# Nanobody edits against bacterial phosphopantetheine adenylyltransferase

The target was bacterial phosphopantetheine adenylyltransferase.

Target sequence: MKVAVFAGSFDPFTLGHEDIVEQALHVFDRLVIGVGQSSSKRPLFSDEERVEIIQDIYKDRPEISVKAFAGLVVDFARKENATCLVRGLRTEADFSYEMPMAMTNHKISPEIQTVFFPTKSQFAYVSSSLVKELSVHGGDVSSFVPPMVVARMSQKNS

Starting nanobody, numbered sequentially along the chain: QVQLVESGGGLVQAGGSLRLSCAASGIIFIDYDLAWYRQDPGKQRALVARIFVGGYIIYDDSVKGRFTISRDNAKNTVHLQMNSLKPEDTAVYYCNARLHQYDIDYWGQGTQVTVSS

Structure prediction before any mutation:
Amino acid sequence: MKVAVFAGSFDPFTLGHEDIVEQALHVFDRLVIGVGQSSSKRPLFSDEERVEIIQDIYKDRPEISVKAFAGLVVDFARKENATCLVRGLRTEADFSYEMPMAMTNHKISPEIQTVFFPTKSQFAYVSSSLVKELSVHGGDVSSFVPPMVVARMSQKNS
Amino acid sequence: QVQLVESGGGLVQAGGSLRLSCAASGIIFIDYDLAWYRQDPGKQRALVARIFVGGYIIYDDSVKGRFTISRDNAKNTVHLQMNSLKPEDTAVYYCNARLHQYDIDYWGQGTQVTVSS
């Protein structure tokens, strides 16, 4: 059994993240989606809300579990009996930032590897940052996020 | 070493135009979202316009139809064409480059724009 962790802030969870989840499940038997603490001063959703939203998206997928975590991602992965961390890459700049983190994580926990999946071209420009700024300016986010996220964002704005 | 250098600010009469430019070095320019912010003394910086990777653009409502953001990836520059300037547009304008999913922001030193009535 091969278990991986896909960790991020997911504020909000986007179609780009959803694509990475599906790609990972072609390789891994189970995926743990780890919701980390947001570094943003103004998160769109609380930690609890982000976990709930993603759990609702994947409620019929027993191979996917969703949990909040704090601290080092490699400690979370070890707790979840995962051997791999999953990350998505869209750009060359992402890789330049991601590679040092992956090397550091491997030094801390040599039993844990980092696996990168390229984002499909139709989602290459989808980002949580774009979604947040569209929402603030009253834009339609439905092309960038799952329907559950659209619904939860509408509740926040009403 | 990342550097963002603004130019093109100055004094202009109301109704006039200015073009701000920002030259970037030390980053993979095409992979960054580029923006212009402005700041009145004693206030927080406020977004004026952002051009995202992939070309999507957002403007603050107060500048829509008057300002145009653009980027030149070959020259590593981002521009703000400011038309129909109002005294309320007087501020220090800052260039911003963001690698969004890592909360990494780089800022220029700012350029003063002054619009006289």

All structures and binding outcomes were computed, not measured in the lab.

## Ile28→Leu, Gly54→Met

In the starting binder, Ile28 (CDR1) rested against target Glu92 and Ala93, and Gly54 (CDR2) grazed target Tyr125. Carrying Ile28→Leu and Gly54→Met, the binder was predicted to bind less well than the starting design, which remained the current lead. The mutant had no reliable pose, so contacts could not explain the loss.

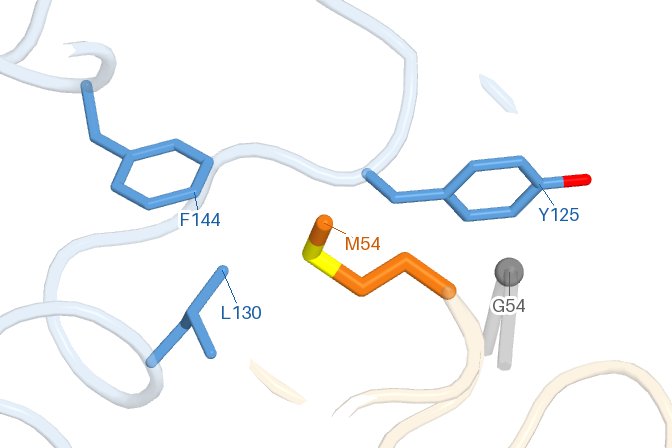
Gly54→Met, with the old residue gray, the new one orange, and target Tyr125, Leu130 and Phe144 blue. Here and below, any dashes link polar atoms that lie close in one sampled model; some don't hold up in repeat predictions, and the text doesn't count them.

## Val53→Phe, Asp103→Val

Binder Val53 (CDR2) touched target Tyr125, and Asp103 (CDR3) hydrogen-bonded to target Ser39. The edits were expected to lower affinity sharply. No dependable pose emerged, but valine cannot form a side-chain hydrogen bond, which may have contributed.

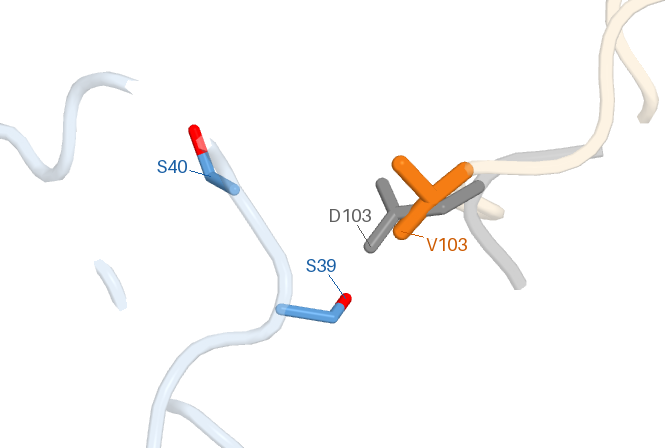
Asp103→Val near target Ser39 and Ser40, overlaid on the earlier pose.

## Tyr56→Phe, Tyr102→Phe

Binder Tyr56 (CDR2) lay against target Leu130 and Leu134. Tyr102 (CDR3) met target helix residues Asp94, Tyr97 and Glu98, hydrogen-bonding to the last. The predicted outcome was little change in affinity, and the current lead was kept. Both rings held their neighbors, and a new contact between binder Phe102 and target Met101 perhaps offset the lost hydrogen bond.

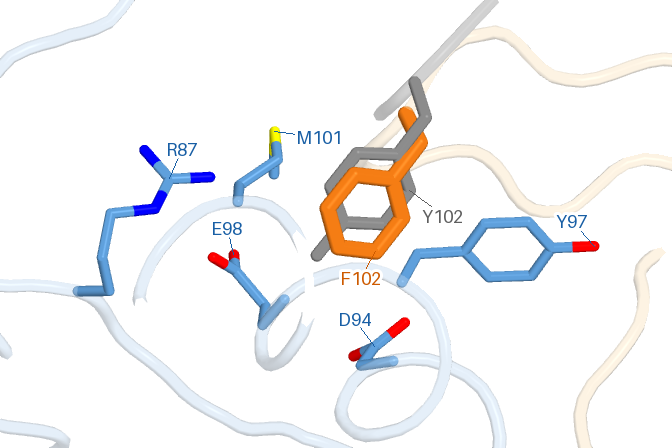
Tyr102→Phe among target Arg87, Asp94, Tyr97, Glu98 and Met101.

## Phe52→Leu, Tyr56→His, Tyr102→Ile

Binder Phe52 (CDR2) covered target Leu130 and Glu133, and the binder's Tyr56 and Tyr102 also lay on target helices. With these edits, the target was predicted to be held far more weakly. The mutant could not be placed reliably. Smaller side chains may have covered the helices poorly.

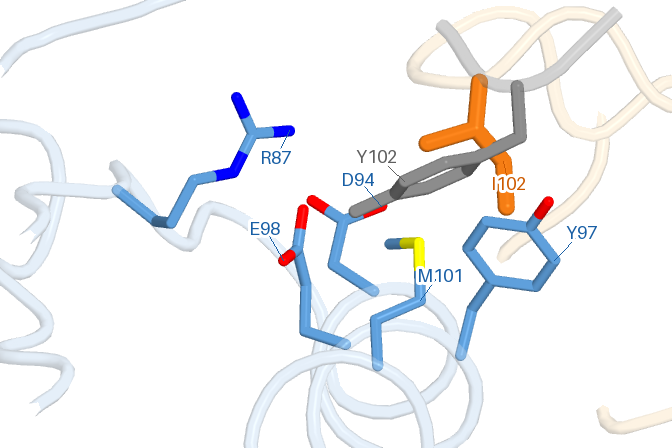
Tyr102→Ile near target Asp94, Tyr97 and Glu98, overlaid on the earlier pose.

## Asp31→Leu, Ile58→Val, Tyr102→Gly

Binder Asp31 (CDR1) hydrogen-bonded to the backbone of target Glu92 and Ala93. Ile58 (CDR2) touched target Glu133, Leu134 and His137, while Tyr102 leaned on target Tyr97. The edits seemed to hurt predicted binding badly. The pose was uncertain, though losing both the aspartate's hydrogen bonds and the aromatic ring was a plausible cause.

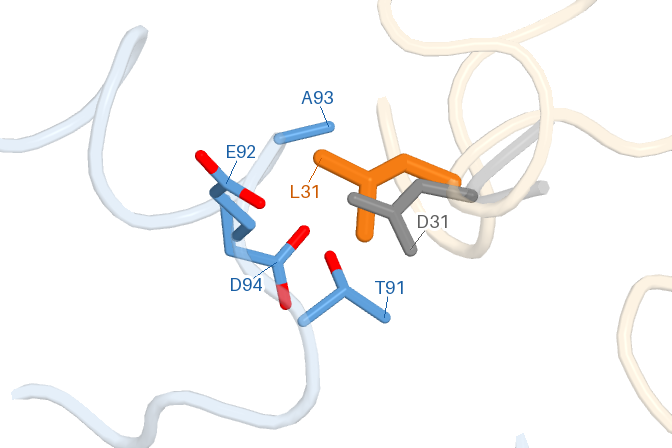
Asp31→Leu near target Thr91, Glu92 and Ala93, overlaid on the earlier pose.

## Asp31→Arg, Tyr32→Arg

Besides its hydrogen bonds, binder Asp31 contacted target Thr91 and Ala93, and its CDR1 neighbor Tyr32 brushed Ala93. Carrying both arginines, the binder was greatly impaired in predicted binding. No trustworthy pose resulted. Although target Glu92 is acidic, its backbone probably needed a short hydrogen-bond acceptor, which arginine is not.

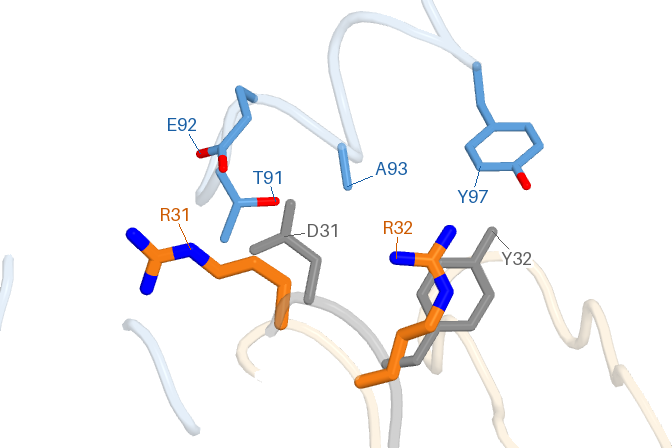
Asp31→Arg and Tyr32→Arg near target Thr91, Glu92, Ala93 and Tyr97.

## Ile28→Leu, Asp103→Val

Binder Ile28 touched target Glu92 and Ala93, and Asp103 bonded to target Ser39. This pairing was expected to lower affinity greatly. Its placement was unresolved, but a second large loss involving Val103 suggested that the position needed a polar group.

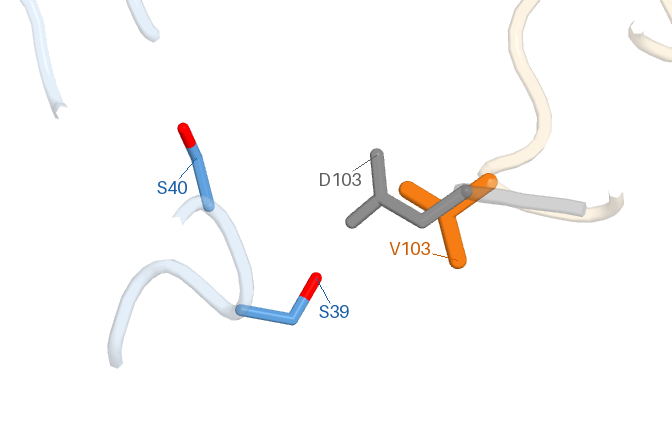
Asp103→Val beside target Ser39 and Ser40, overlaid on the earlier pose.

## Ile28→Leu, Ile104→Val

Binder Ile104 (CDR3) sat against target Tyr97, and Ile28 against target Glu92 and Ala93. The predicted outcome was a gain of affinity, and the mutant became the current lead. Val104 kept its contact, Leu28 had no stable partner, and binder Tyr56 reached target Phe144, while hydrogen bonds to target Glu92 and Arg90 disappeared. These mixed changes did not clearly explain the gain.

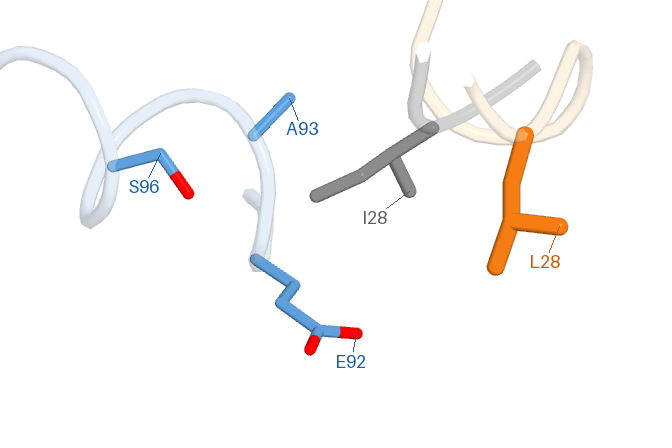
Ile28→Leu near target Glu92, Ala93 and Ser96.

## Leu28→Ile, Gln101→Asp

Binder Leu28 made no lasting contact, and Gln101 (CDR3) only skimmed target Arg87, Arg90, Asp94 and Glu98. With both edits, the target was predicted to be held more tightly, and they were carried forward. Ile28 regained target Glu92 and Ala93, Asp101 formed a salt bridge with target Arg90, and binder His100 recovered its hydrogen bond to that arginine. Either restored packing or charge pairing could have helped.

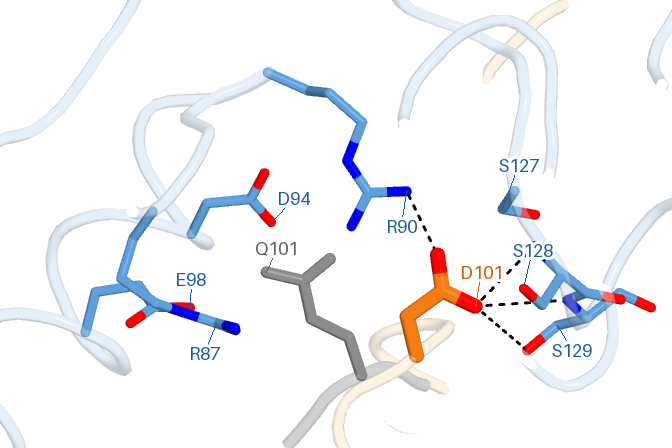
Gln101→Asp near target Arg90, Ser127, Ser128 and Ser129.

## Gly54→Ile, Ile58→Asn

Binder Gly54 grazed target Tyr125, and Ile58 lay on target Glu133, Leu134 and His137. The edits appeared to hurt modelled binding and were dropped. Ile54 gained hydrophobic contacts, and Asn58 hydrogen-bonded to target Glu133 and His137. However, Asn58 lost target Leu134, and binder Arg98 lost its salt bridge to Glu133, which may have outweighed the additions.

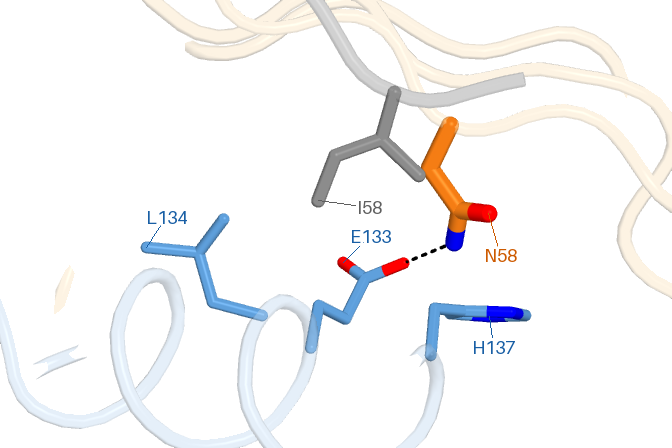
Ile58→Asn beside target Glu133, Leu134 and His137.

## Ile28→Phe, Ile58→Met, Tyr102→Phe

Binder Ile28, Ile58 and Tyr102 met the target helices around Ala93, Leu134 and Glu98, respectively. Carrying these edits, the binder was predicted to bind far worse than the current lead. No clear pose was found. Since Phe102 had been tolerated earlier, suspicion fell tentatively on the bulkier Phe28 or longer Met58.

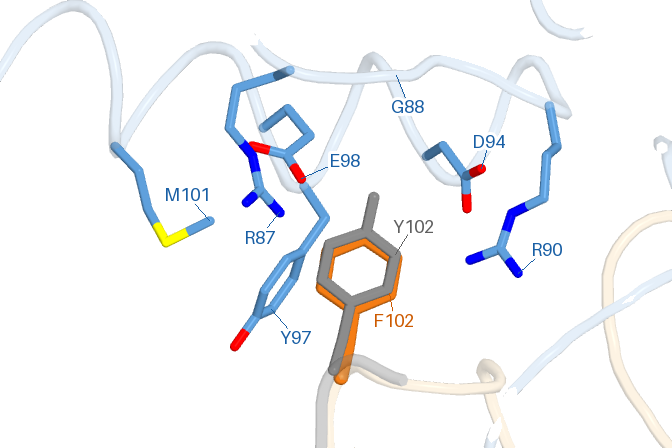
Tyr102→Phe near target Arg90, Asp94, Tyr97 and Glu98.

## Asp101→Glu, Tyr102→Phe

Binder Asp101 paired with target Arg90, and Tyr102 hydrogen-bonded to target Glu98. The edits were expected to lower affinity steeply. Glu101 kept the salt bridge but approached the like-charged target Asp94, and the hydrogen bonds from binder positions 100 and 102 were lost. The longer acid probably fitted poorly, although it was not tried alone.

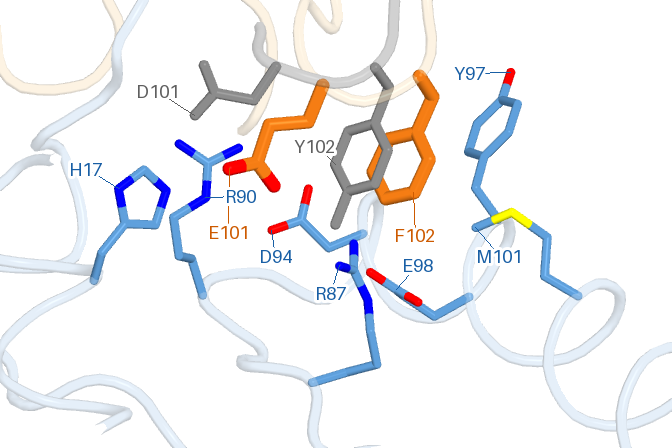
Asp101→Glu and Tyr102→Phe near target Arg90, Asp94, Tyr97 and Glu98.

## Ile58→Val, His100→Ala, Asp103→Glu

Binder Ile58 touched target Glu133, Leu134 and His137, His100 (CDR3) met target Arg90 and Ser127, and Asp103 bonded to target Ser39. The prediction was a gain of affinity, making this mutant the current lead. Val58 retained Leu134 and His137, Ala100 bonded to Arg90 through its backbone, and Glu103 added packing to the Ser39 bond. Binder Asp101 also settled against target Ser128, possibly given room by the smaller alanine, though no edit was isolated.

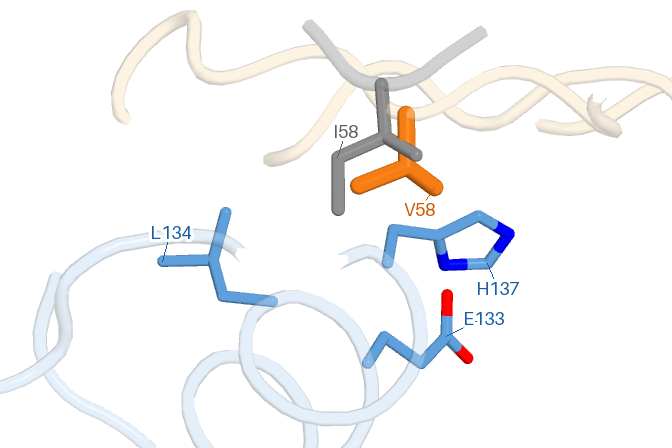
Ile58→Val beside target Glu133, Leu134 and His137.

## Ile30→Lys, Val53→Ile, Asp101→Glu

Binder Ile30 (CDR1) and Val53 had no persistent contacts, whereas Asp101 paired with target Arg90 and hydrogen-bonded to target Ser128 and Ser129. With these edits, the target was expected to be held much more weakly. Lys30 brushed target Glu92 and Ile53 reached target Tyr125, but Glu101 lost the aspartate's bonds, and binder Ile28 and Arg98 lost interactions too. This again suggested that length mattered at position 101.

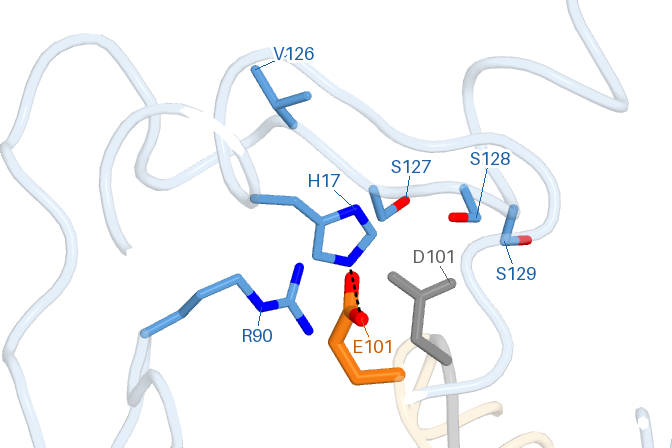
Asp101→Glu near target Arg90, Ser127, Ser128 and Ser129.

## Tyr32→Asn, Tyr59→Arg, Leu99→Ile

Binder Leu99 (CDR3) pressed against target Ala93 and Tyr97, which binder Tyr32 only skimmed, and Tyr59 (CDR2) grazed target His137. The edits seemed to hurt computed binding and were not kept. Ile99 and Arg59 retained their contacts, but Asn32 and binder Ile28 disengaged. The Tyr32 ring may have helped position CDR1.

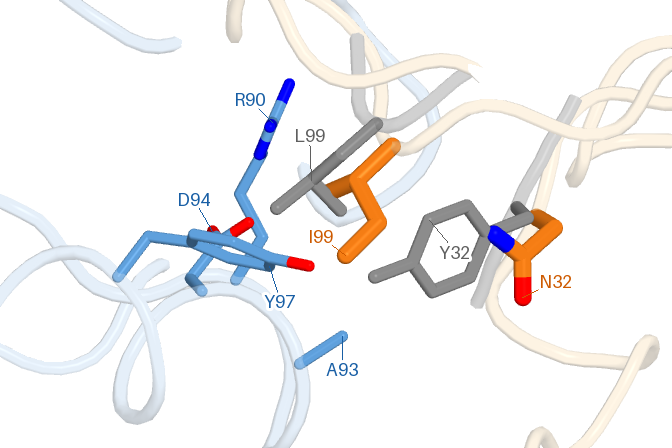
Leu99→Ile and Tyr32→Asn near target Arg90, Ala93, Asp94 and Tyr97.

## Val53→Tyr, Ile57→Thr

Neither Val53 nor Ile57 in the binder's CDR2 consistently touched the target. Carrying both edits, the binder was improved in predicted binding and became the current lead. Tyr53 lay against target loop residues Thr91, Ala124 and Tyr125 and hydrogen-bonded to the Ala124 backbone. Thr57 stayed out of contact, so the tyrosine's reach and hydroxyl offered a plausible explanation, although the edits were not separated.

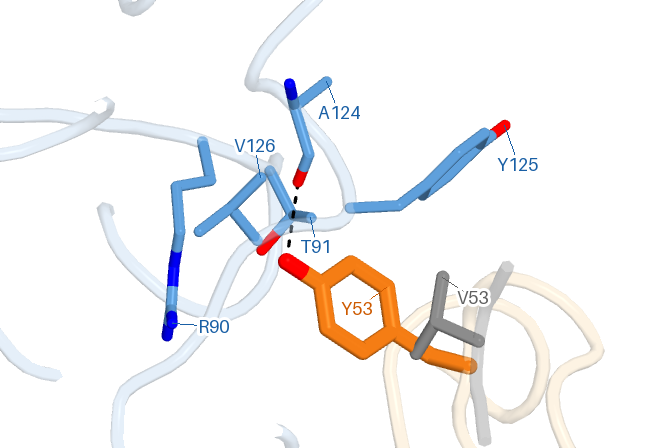
Val53→Tyr near target Thr91, Ala124 and Tyr125.

## Ile28→Val, Tyr53→Ser

Binder Ile28 touched target Glu92 and Ala93, while Tyr53 spanned target Thr91, Ala124 and Tyr125. The edits were expected to lower affinity, and the current lead stayed. Val28 kept only Glu92 and Ser53 only Tyr125, suggesting that the shorter side chains left useful surface uncovered.

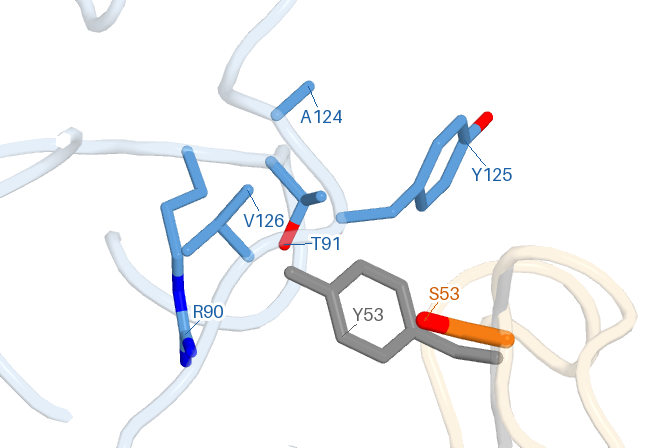
Tyr53→Ser near target Thr91, Ala124 and Tyr125.

## The final design and what the predictions favor

The best design carried Val53→Tyr, Ile57→Thr, Ile58→Val, His100→Ala, Gln101→Asp, Asp103→Glu and Ile104→Val, and was predicted to bind far better than the start.

Final sequence: QVQLVESGGGLVQAGGSLRLSCAASGIIFIDYDLAWYRQDPGKQRALVARIFYGGYTVYDDSVKGRFTISRDNAKNTVHLQMNSLKPEDTAVYYCNARLADYEVDYWGQGTQVTVSS

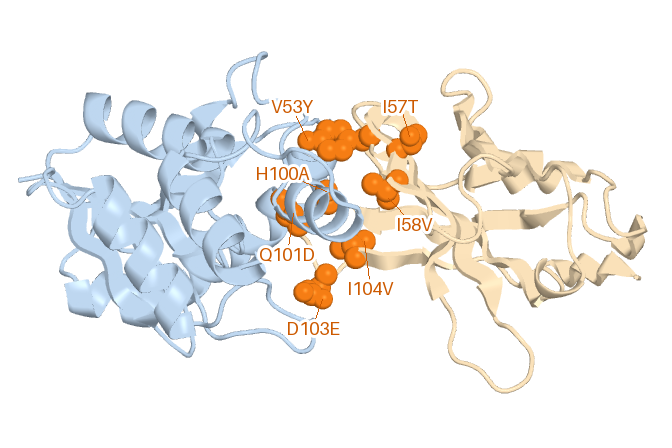
The final complex, with the target pale blue, the binder pale orange and side chains that differ from the start as orange spheres.

In CDR3, the predictions favored a short acid at 101, pairing with target Arg90 and bonding to target Ser128 and Ser129. Alanine sufficed at 100. An aromatic ring at 102 and aliphatic residues at 99 and 104 suited the target helix around Tyr97, and an acid at 103 suited target Ser39.

In CDR2, they favored tyrosine at 53 against the target loops, with rings at 52 and 56 and a branched hydrophobic residue at 58 along the target helix from Leu130 to His137. Binder Arg50 and Arg98 paired with target Glu133. In CDR1, Ile28 and Asp31 suited target Glu92 and Ala93.

The predictions disfavored mutants with glutamate at binder position 101, valine at 103, a nonaromatic residue at 102 or a replacement for Asp31. Each came with other edits, so these cautions rested on recurring patterns.